User: The target is a STAS domain-containing protein from Providencia: MSNALTWETSANTLSISGTLGRESLMALWEKRQSLFVKIDQLDVSGLSHVDSTGLAMLVRLKGEFEKQQRPLKIVGMSDNLMTLMDLYGVGTLLLN

The starting binder is an antibody Fv: VH: EVQLVQSGAEVKKPGSSVKVSCKASGGSFKYYAYSWVRQAPGQGLEWMGGIWPIYDETNYAQKFQGRVTITADESTSTAYMELSSLRSEDTAVYYCARGETLSGYFESWGQGTLVTVSS VL: NFMLTQPHSVSESPGKTVTISCTRSSGSITSSDIYWYQQRPGSAPTTVIYRDDQRPSGVPDRFSGSIDSSSNSASLTISGLKTEDEADYYCQSADLLRFYWVFGGGTKLTVL

Where do they meet?

Advisor: The site is mostly helical. The heavy chain covers target Trp29, Ala56 and Met57, the light chain reaches target Gly63, Glu66 and Leu87, and both meet target Arg60. Numbering is sequential along each chain. All structures and outcomes here are computed predictions, not measurements. Each variant is compared with the template, the best design so far.

User: What happens with heavy tryptophan 52 to proline plus light phenylalanine 99 to valine?

Advisor: The variant underperforms in silico, so the start remains the template. Both original rings lie against target Arg60, and the variant cannot be placed reliably. Losing aromatic cover or distorting CDR-H2 with proline could be responsible.

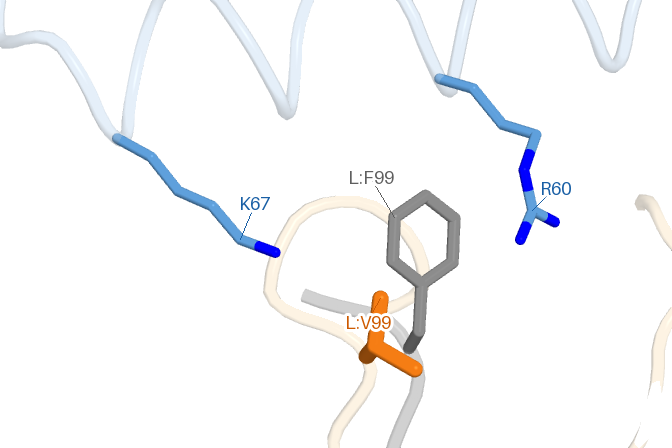
Light phenylalanine 99 to valine is overlaid on the template pose near target Arg60 and Lys67, with the old side chain gray, the new orange and target residues blue. Here and below, any dashes link polar atoms that lie close in one sampled model; the description keeps to bonds found in a majority of the models.

User: And light aspartate 52 to asparagine?

Advisor: This is predicted to boost binding and becomes the template. The mutation removes a charge from CDR-L2, but neither residue steadily touches the target, so the cause is unclear. Elsewhere, light Leu97 gains a backbone hydrogen bond to target Arg60, while heavy Ile54 and Leu102 lose contact with target Thr53 and Val90, respectively.

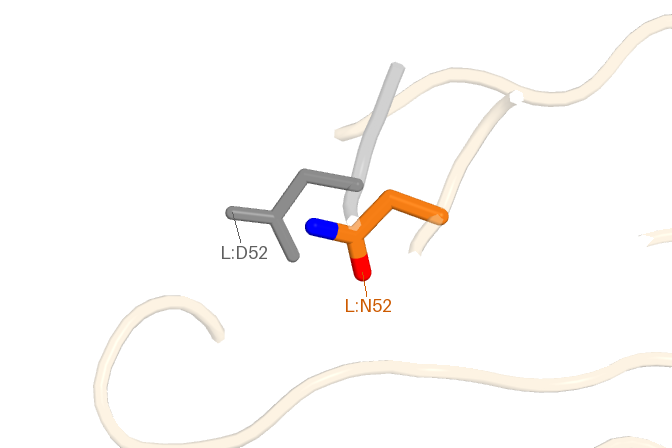
Light aspartate 52 to asparagine is shown, with no target residue close enough to draw.

User: What about heavy tyrosine 55 to arginine with light leucine 97 to tyrosine?

Advisor: It is expected to be a much weaker binder. Heavy Tyr55 nestles among target Trp29, Ala56, Met57 and Arg60, while light Leu97 fits against target Val59, Lys62, Gly63 and Leu93. No dependable pose emerges for the variant. Added charge at the first site or bulk at the second may be to blame.

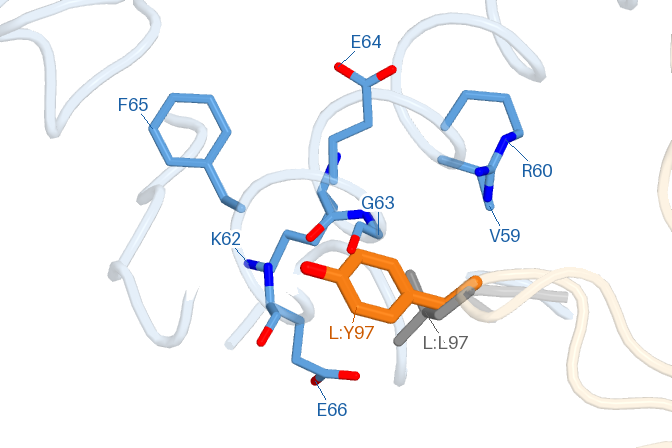
Light leucine 97 to tyrosine is overlaid on the template pose near target Val59, Lys62 and Gly63.

User: How does light phenylalanine 99 to tyrosine fare?

Advisor: Predicted binding diminishes. In this template the CDR-L3 ring only grazes target Arg60, as does tyrosine, so the contacts do not explain the hydroxyl's cost.

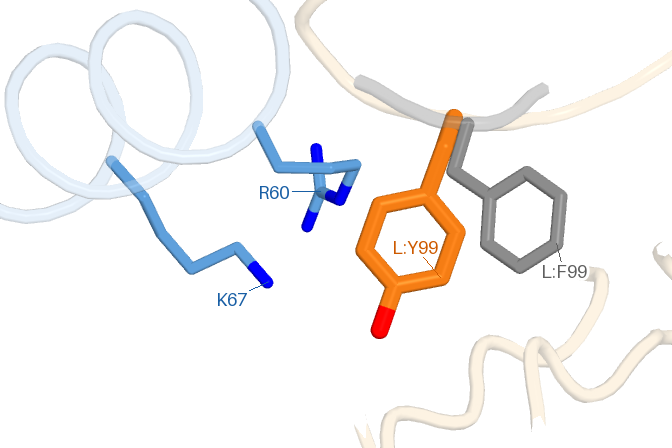
Light phenylalanine 99 to tyrosine appears beside target Arg60 and Lys67.

User: And light phenylalanine 99 to glutamine?

Advisor: It also underperforms in silico. Glutamine rests against target Arg60 and hydrogen bonds to it, but light Leu97 loses its backbone bond to that arginine. The exchange may be a poor one, and phenylalanine stays.

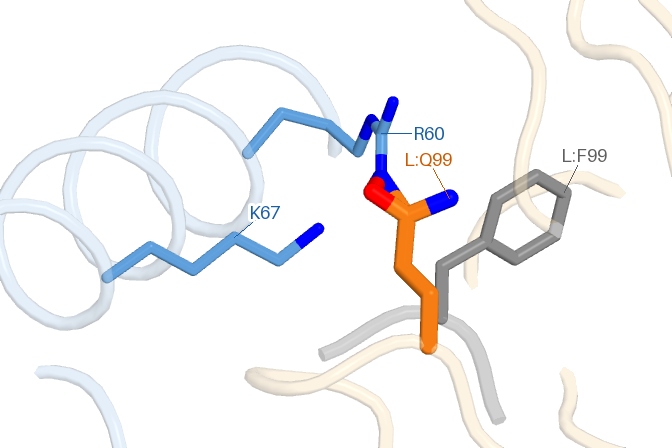
Light phenylalanine 99 to glutamine appears with target Arg60 and Lys67.

User: What does light leucine 96 to isoleucine do?

Advisor: Predicted binding is about the same, and the template stands. This CDR-L3 leucine only skims target Val59, Arg60, Val90 and Leu93. The similarly sized isoleucine makes a backbone hydrogen bond to target Arg60, without evident benefit.

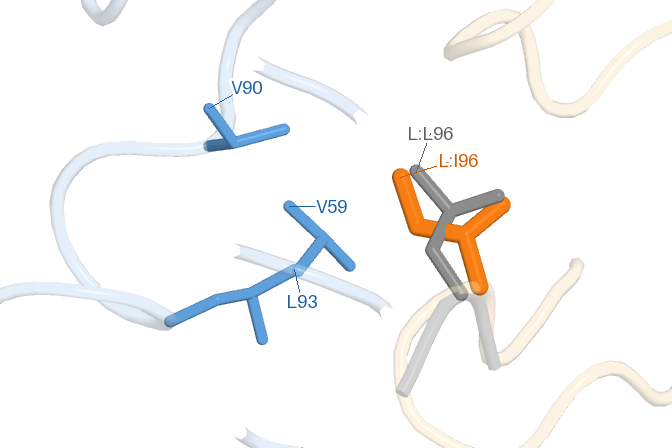
Light leucine 96 to isoleucine is shown near target Val59, Val90 and Leu93.

User: What about heavy glutamate 100 to lysine?

Advisor: A weaker binder is expected. The CDR-H3 glutamate brushes target Tyr88, and lysine makes no lasting contact. So small a loss explains little, though reversing the charge might unsettle the loop.

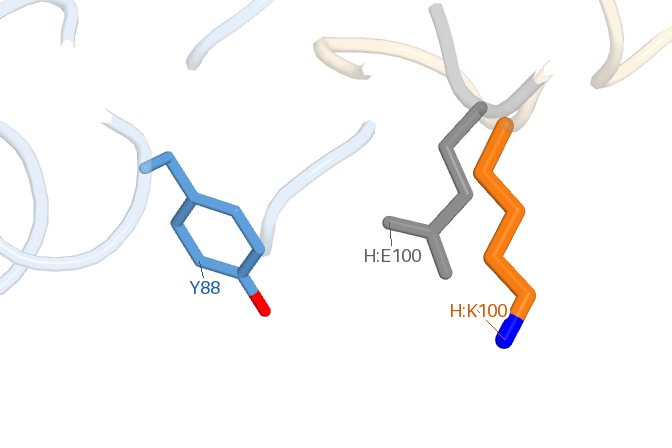
Heavy glutamate 100 to lysine appears near target Tyr88.

User: And light arginine 51 to aspartate with light leucine 97 to tyrosine?

Advisor: The pair underperforms severely in silico. In the template, light Arg51 of CDR-L2 hydrogen bonds to the backbone of target Leu87, and light Leu97 lies against the helix around target Gly63. The variant's placement is uncertain. Aspartate could not donate that bond and tyrosine may crowd the helix, but their effects are not separated.

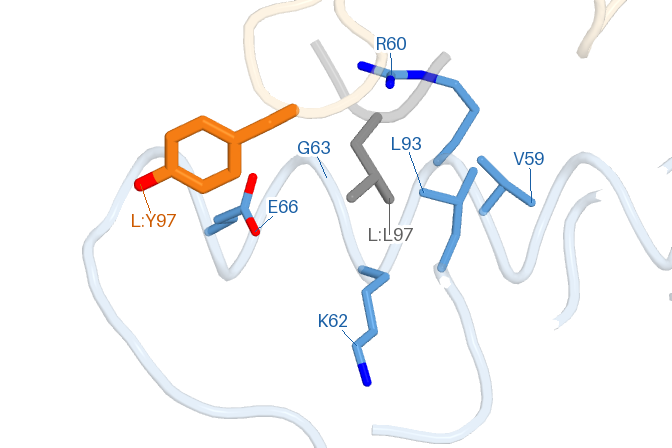
Light leucine 97 to tyrosine is overlaid on the template pose near target Lys62, Gly63 and Leu93.

User: How about light arginine 98 to aspartate?

Advisor: This is predicted to diminish binding. The CDR-L3 arginine forms a salt bridge with target Glu66, whereas aspartate, shorter and negative, finds no stable partner. That charge pairing probably matters.

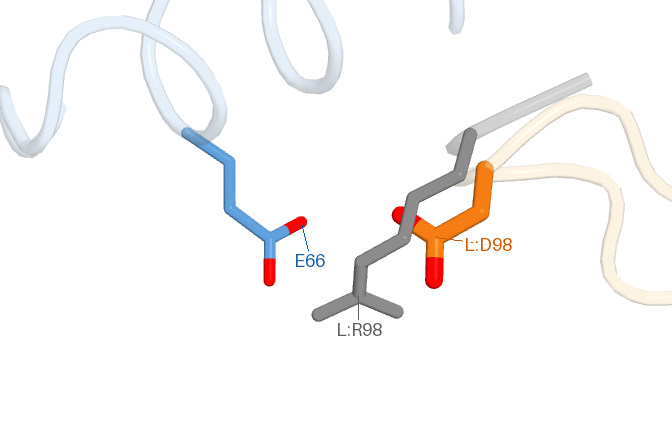
Light arginine 98 to aspartate is shown with target Glu66.

User: And heavy glutamate 57 to valine?

Advisor: In silico, it underperforms. The CDR-H2 glutamate forms a salt bridge with target Arg60, which the uncharged valine hardly reaches. This suggests that the arginine favors an acidic neighbor.

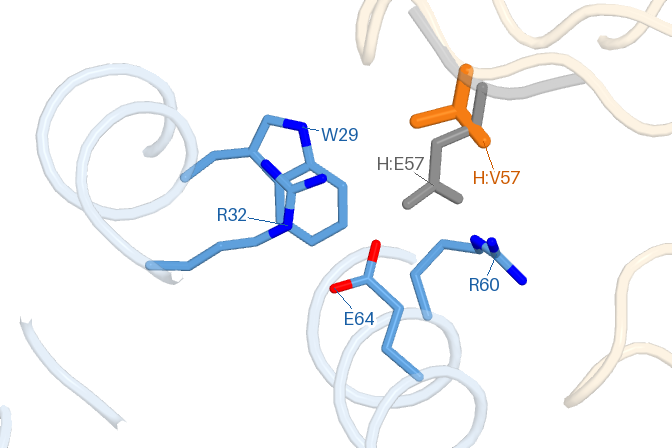
Heavy glutamate 57 to valine appears near target Trp29, Arg32, Arg60 and Glu64.

User: What comes of heavy threonine 101 to methionine?

Advisor: It performs about equally in silico and is not kept. Threonine in CDR-H3 touches target Ala56. The longer methionine also reaches target Thr53, so there seems to be room for a larger side chain.

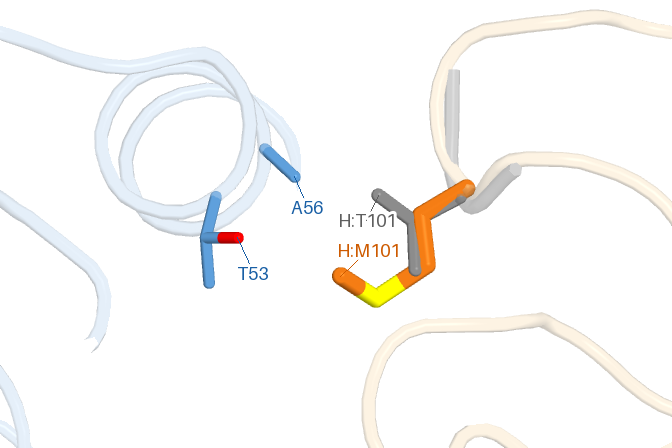
Heavy threonine 101 to methionine is shown beside target Thr53 and Ala56.

User: What about heavy tyrosine 55 to phenylalanine?

Advisor: This is expected to be a much stronger binder and becomes the template. The CDR-H2 ring stays against target Trp29, Ala56, Met57 and Arg60, but gives up hydrogen bonds to the backbone of target Thr53 and Met57. Burying a hydroxyl in this largely nonpolar pocket may cost more than those bonds repay. Elsewhere, heavy Ser28 gains a hydrogen bond to target Arg22, and heavy Thr101 meets target Ser52.

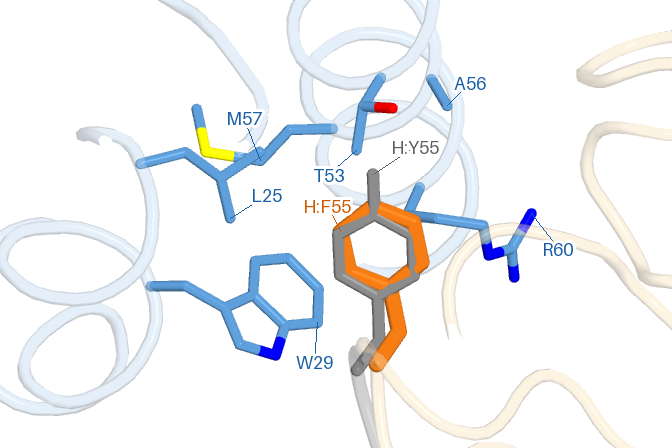
Heavy tyrosine 55 to phenylalanine appears among target Trp29, Ala56, Met57 and Arg60.

User: And light leucine 97 to glutamine?

Advisor: Predicted binding diminishes sharply. Glutamine keeps this CDR-L3 position's contacts with target Arg60, Lys62, Gly63 and Leu93, touches target Glu66 and hydrogen bonds to the backbone of target Lys62. Heavy Ser28 loses its bond to target Arg22. The added contacts probably do not compensate for stripping water from a polar amide.

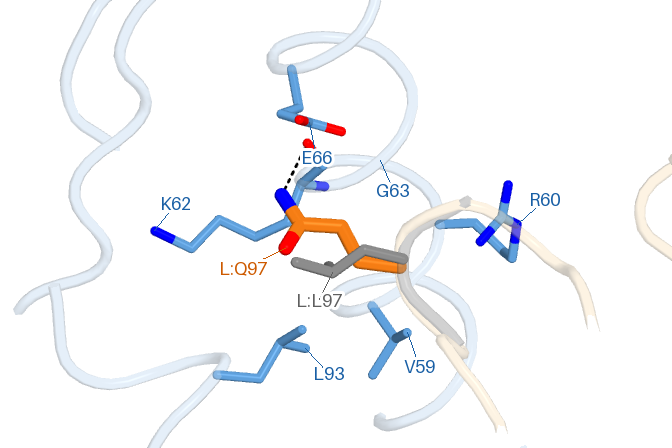
Light leucine 97 to glutamine is shown with target Lys62, Gly63, Glu66 and Leu93.

User: How about heavy tyrosine 32 to phenylalanine with heavy leucine 102 to lysine?

Advisor: Together they underperform by a wide margin in silico. Heavy position 32, in CDR-H1, loses a faint contact with target Arg22. Heavy Leu102, in CDR-H3, covers target Leu55, Ala56, Val59 and Tyr88, while lysine retains only the last. A charge on that hydrophobic patch is a plausible cause, though neither mutation is tested alone.

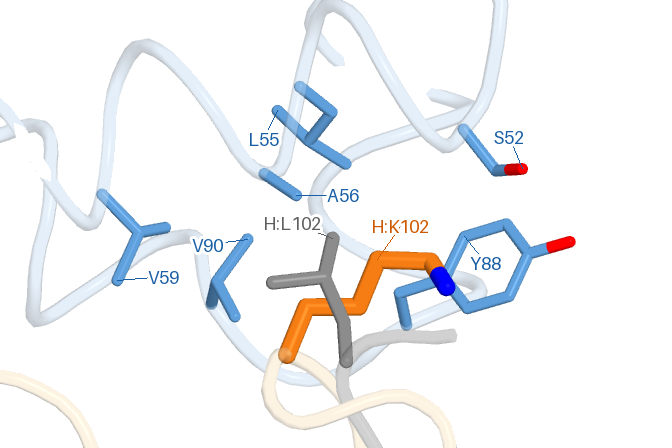
Heavy leucine 102 to lysine appears near target Leu55, Ala56, Val59 and Tyr88.

User: And heavy tryptophan 52 to methionine with heavy threonine 101 to leucine?

Advisor: This variant outperforms in silico, and both mutations enter the template. Methionine in CDR-H2 keeps tryptophan's contact with target Arg60 but not Ala56, while leucine meets target Ala56 where threonine met Ser52. Heavy Phe55 gains a backbone hydrogen bond to target Trp29, and heavy Ser28 loses its bond to target Arg22. The two nonpolar side chains may share this surface better, but neither can be credited alone.

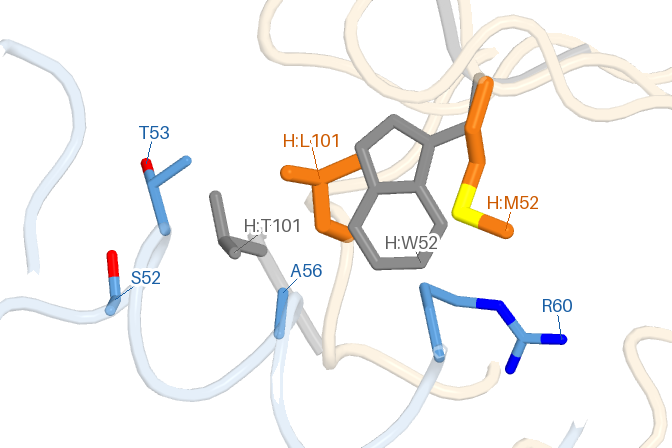
Heavy tryptophan 52 to methionine and threonine 101 to leucine appear with target Ser52, Thr53, Ala56 and Arg60.

User: What does light leucine 97 to aspartate do?

Advisor: A far weaker binder is expected. Aspartate keeps the backbone bond to target Arg60 and touches target Leu93, but loses leucine's fit against target Lys62 and Gly63. Its charge also sits near target Glu66, so repulsion probably adds to the polarity cost suggested by glutamine.

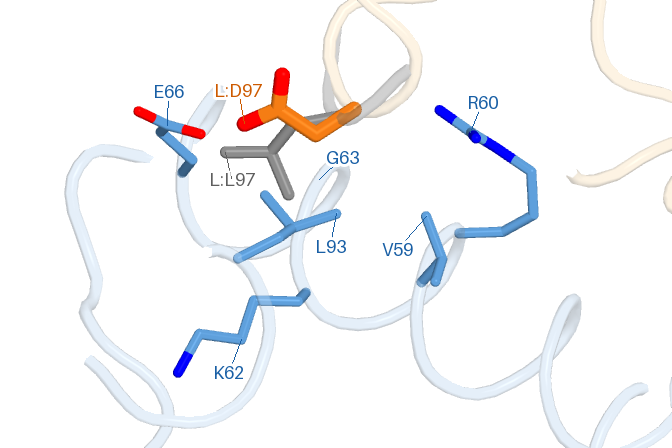
Light leucine 97 to aspartate is shown near target Lys62, Gly63, Glu66 and Leu93.

User: And heavy isoleucine 54 to serine?

Advisor: The mutation is predicted to diminish binding greatly. In this template the CDR-H2 isoleucine leans on target Met26, which the small, polar serine scarcely reaches. Lost hydrophobic contact is the likely reason.

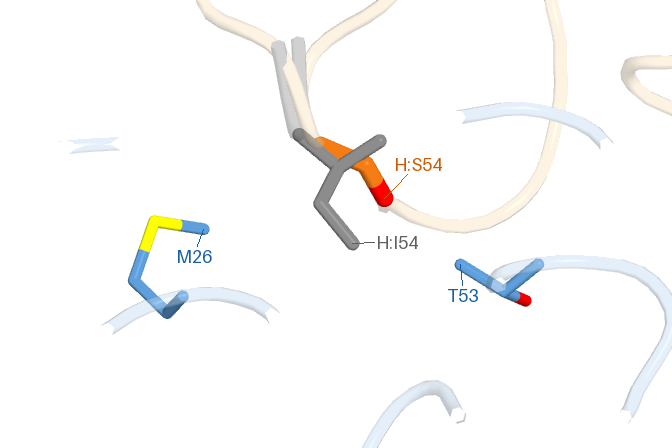
Heavy isoleucine 54 to serine appears with target Met26 and Thr53.

User: Which design is best overall?

Advisor: The one carrying light Asn52 and heavy Met52, Phe55 and Leu101. It has a confidently modelled interface and is expected to bind far more strongly than the start.

Its sequence is: VH: EVQLVQSGAEVKKPGSSVKVSCKASGGSFKYYAYSWVRQAPGQGLEWMGGIMPIFDETNYAQKFQGRVTITADESTSTAYMELSSLRSEDTAVYYCARGELLSGYFESWGQGTLVTVSS VL: NFMLTQPHSVSESPGKTVTISCTRSSGSITSSDIYWYQQRPGSAPTTVIYRNDQRPSGVPDRFSGSIDSSSNSASLTISGLKTEDEADYYCQSADLLRFYWVFGGGTKLTVL

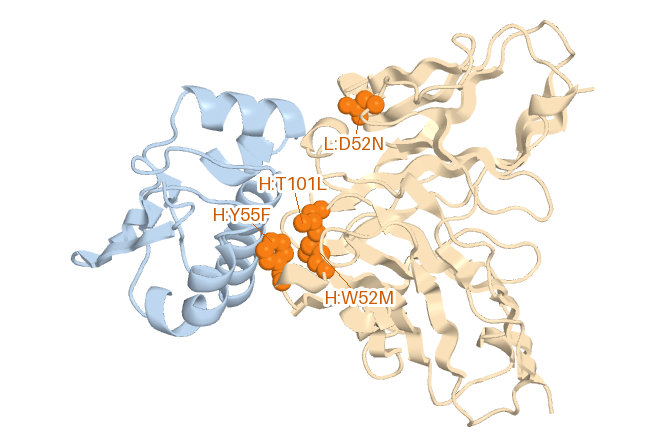
The final complex shows the target in pale blue and the binder in pale orange, with side chains that differ from the start as orange spheres.

User: What does this target want from a binder?

Advisor: The predictions favor a nonpolar core: heavy Phe55 against target Trp29 and Met57, heavy Ile54 on target Met26, heavy Leu101 and Leu102 around target Ala56, and light Leu97 against target Lys62 and Gly63. Around it, they favor heavy Met52 and Glu57 at target Arg60, light Arg98 opposite target Glu66, and light Arg51 at the backbone of target Leu87. Light Phe99 and Asn52 are preferred despite little or no contact.

They disfavor a hydroxyl on the ring at heavy 55, polar replacements at heavy 54 or light 97, charge reversal at heavy 100, and breaking either salt bridge. Paired mutations also caution against positive charge at heavy 55 or 102 and bulk at light 97. In the core, predicted binding appears to depend more on hydrophobic fit than on extra hydrogen bonds.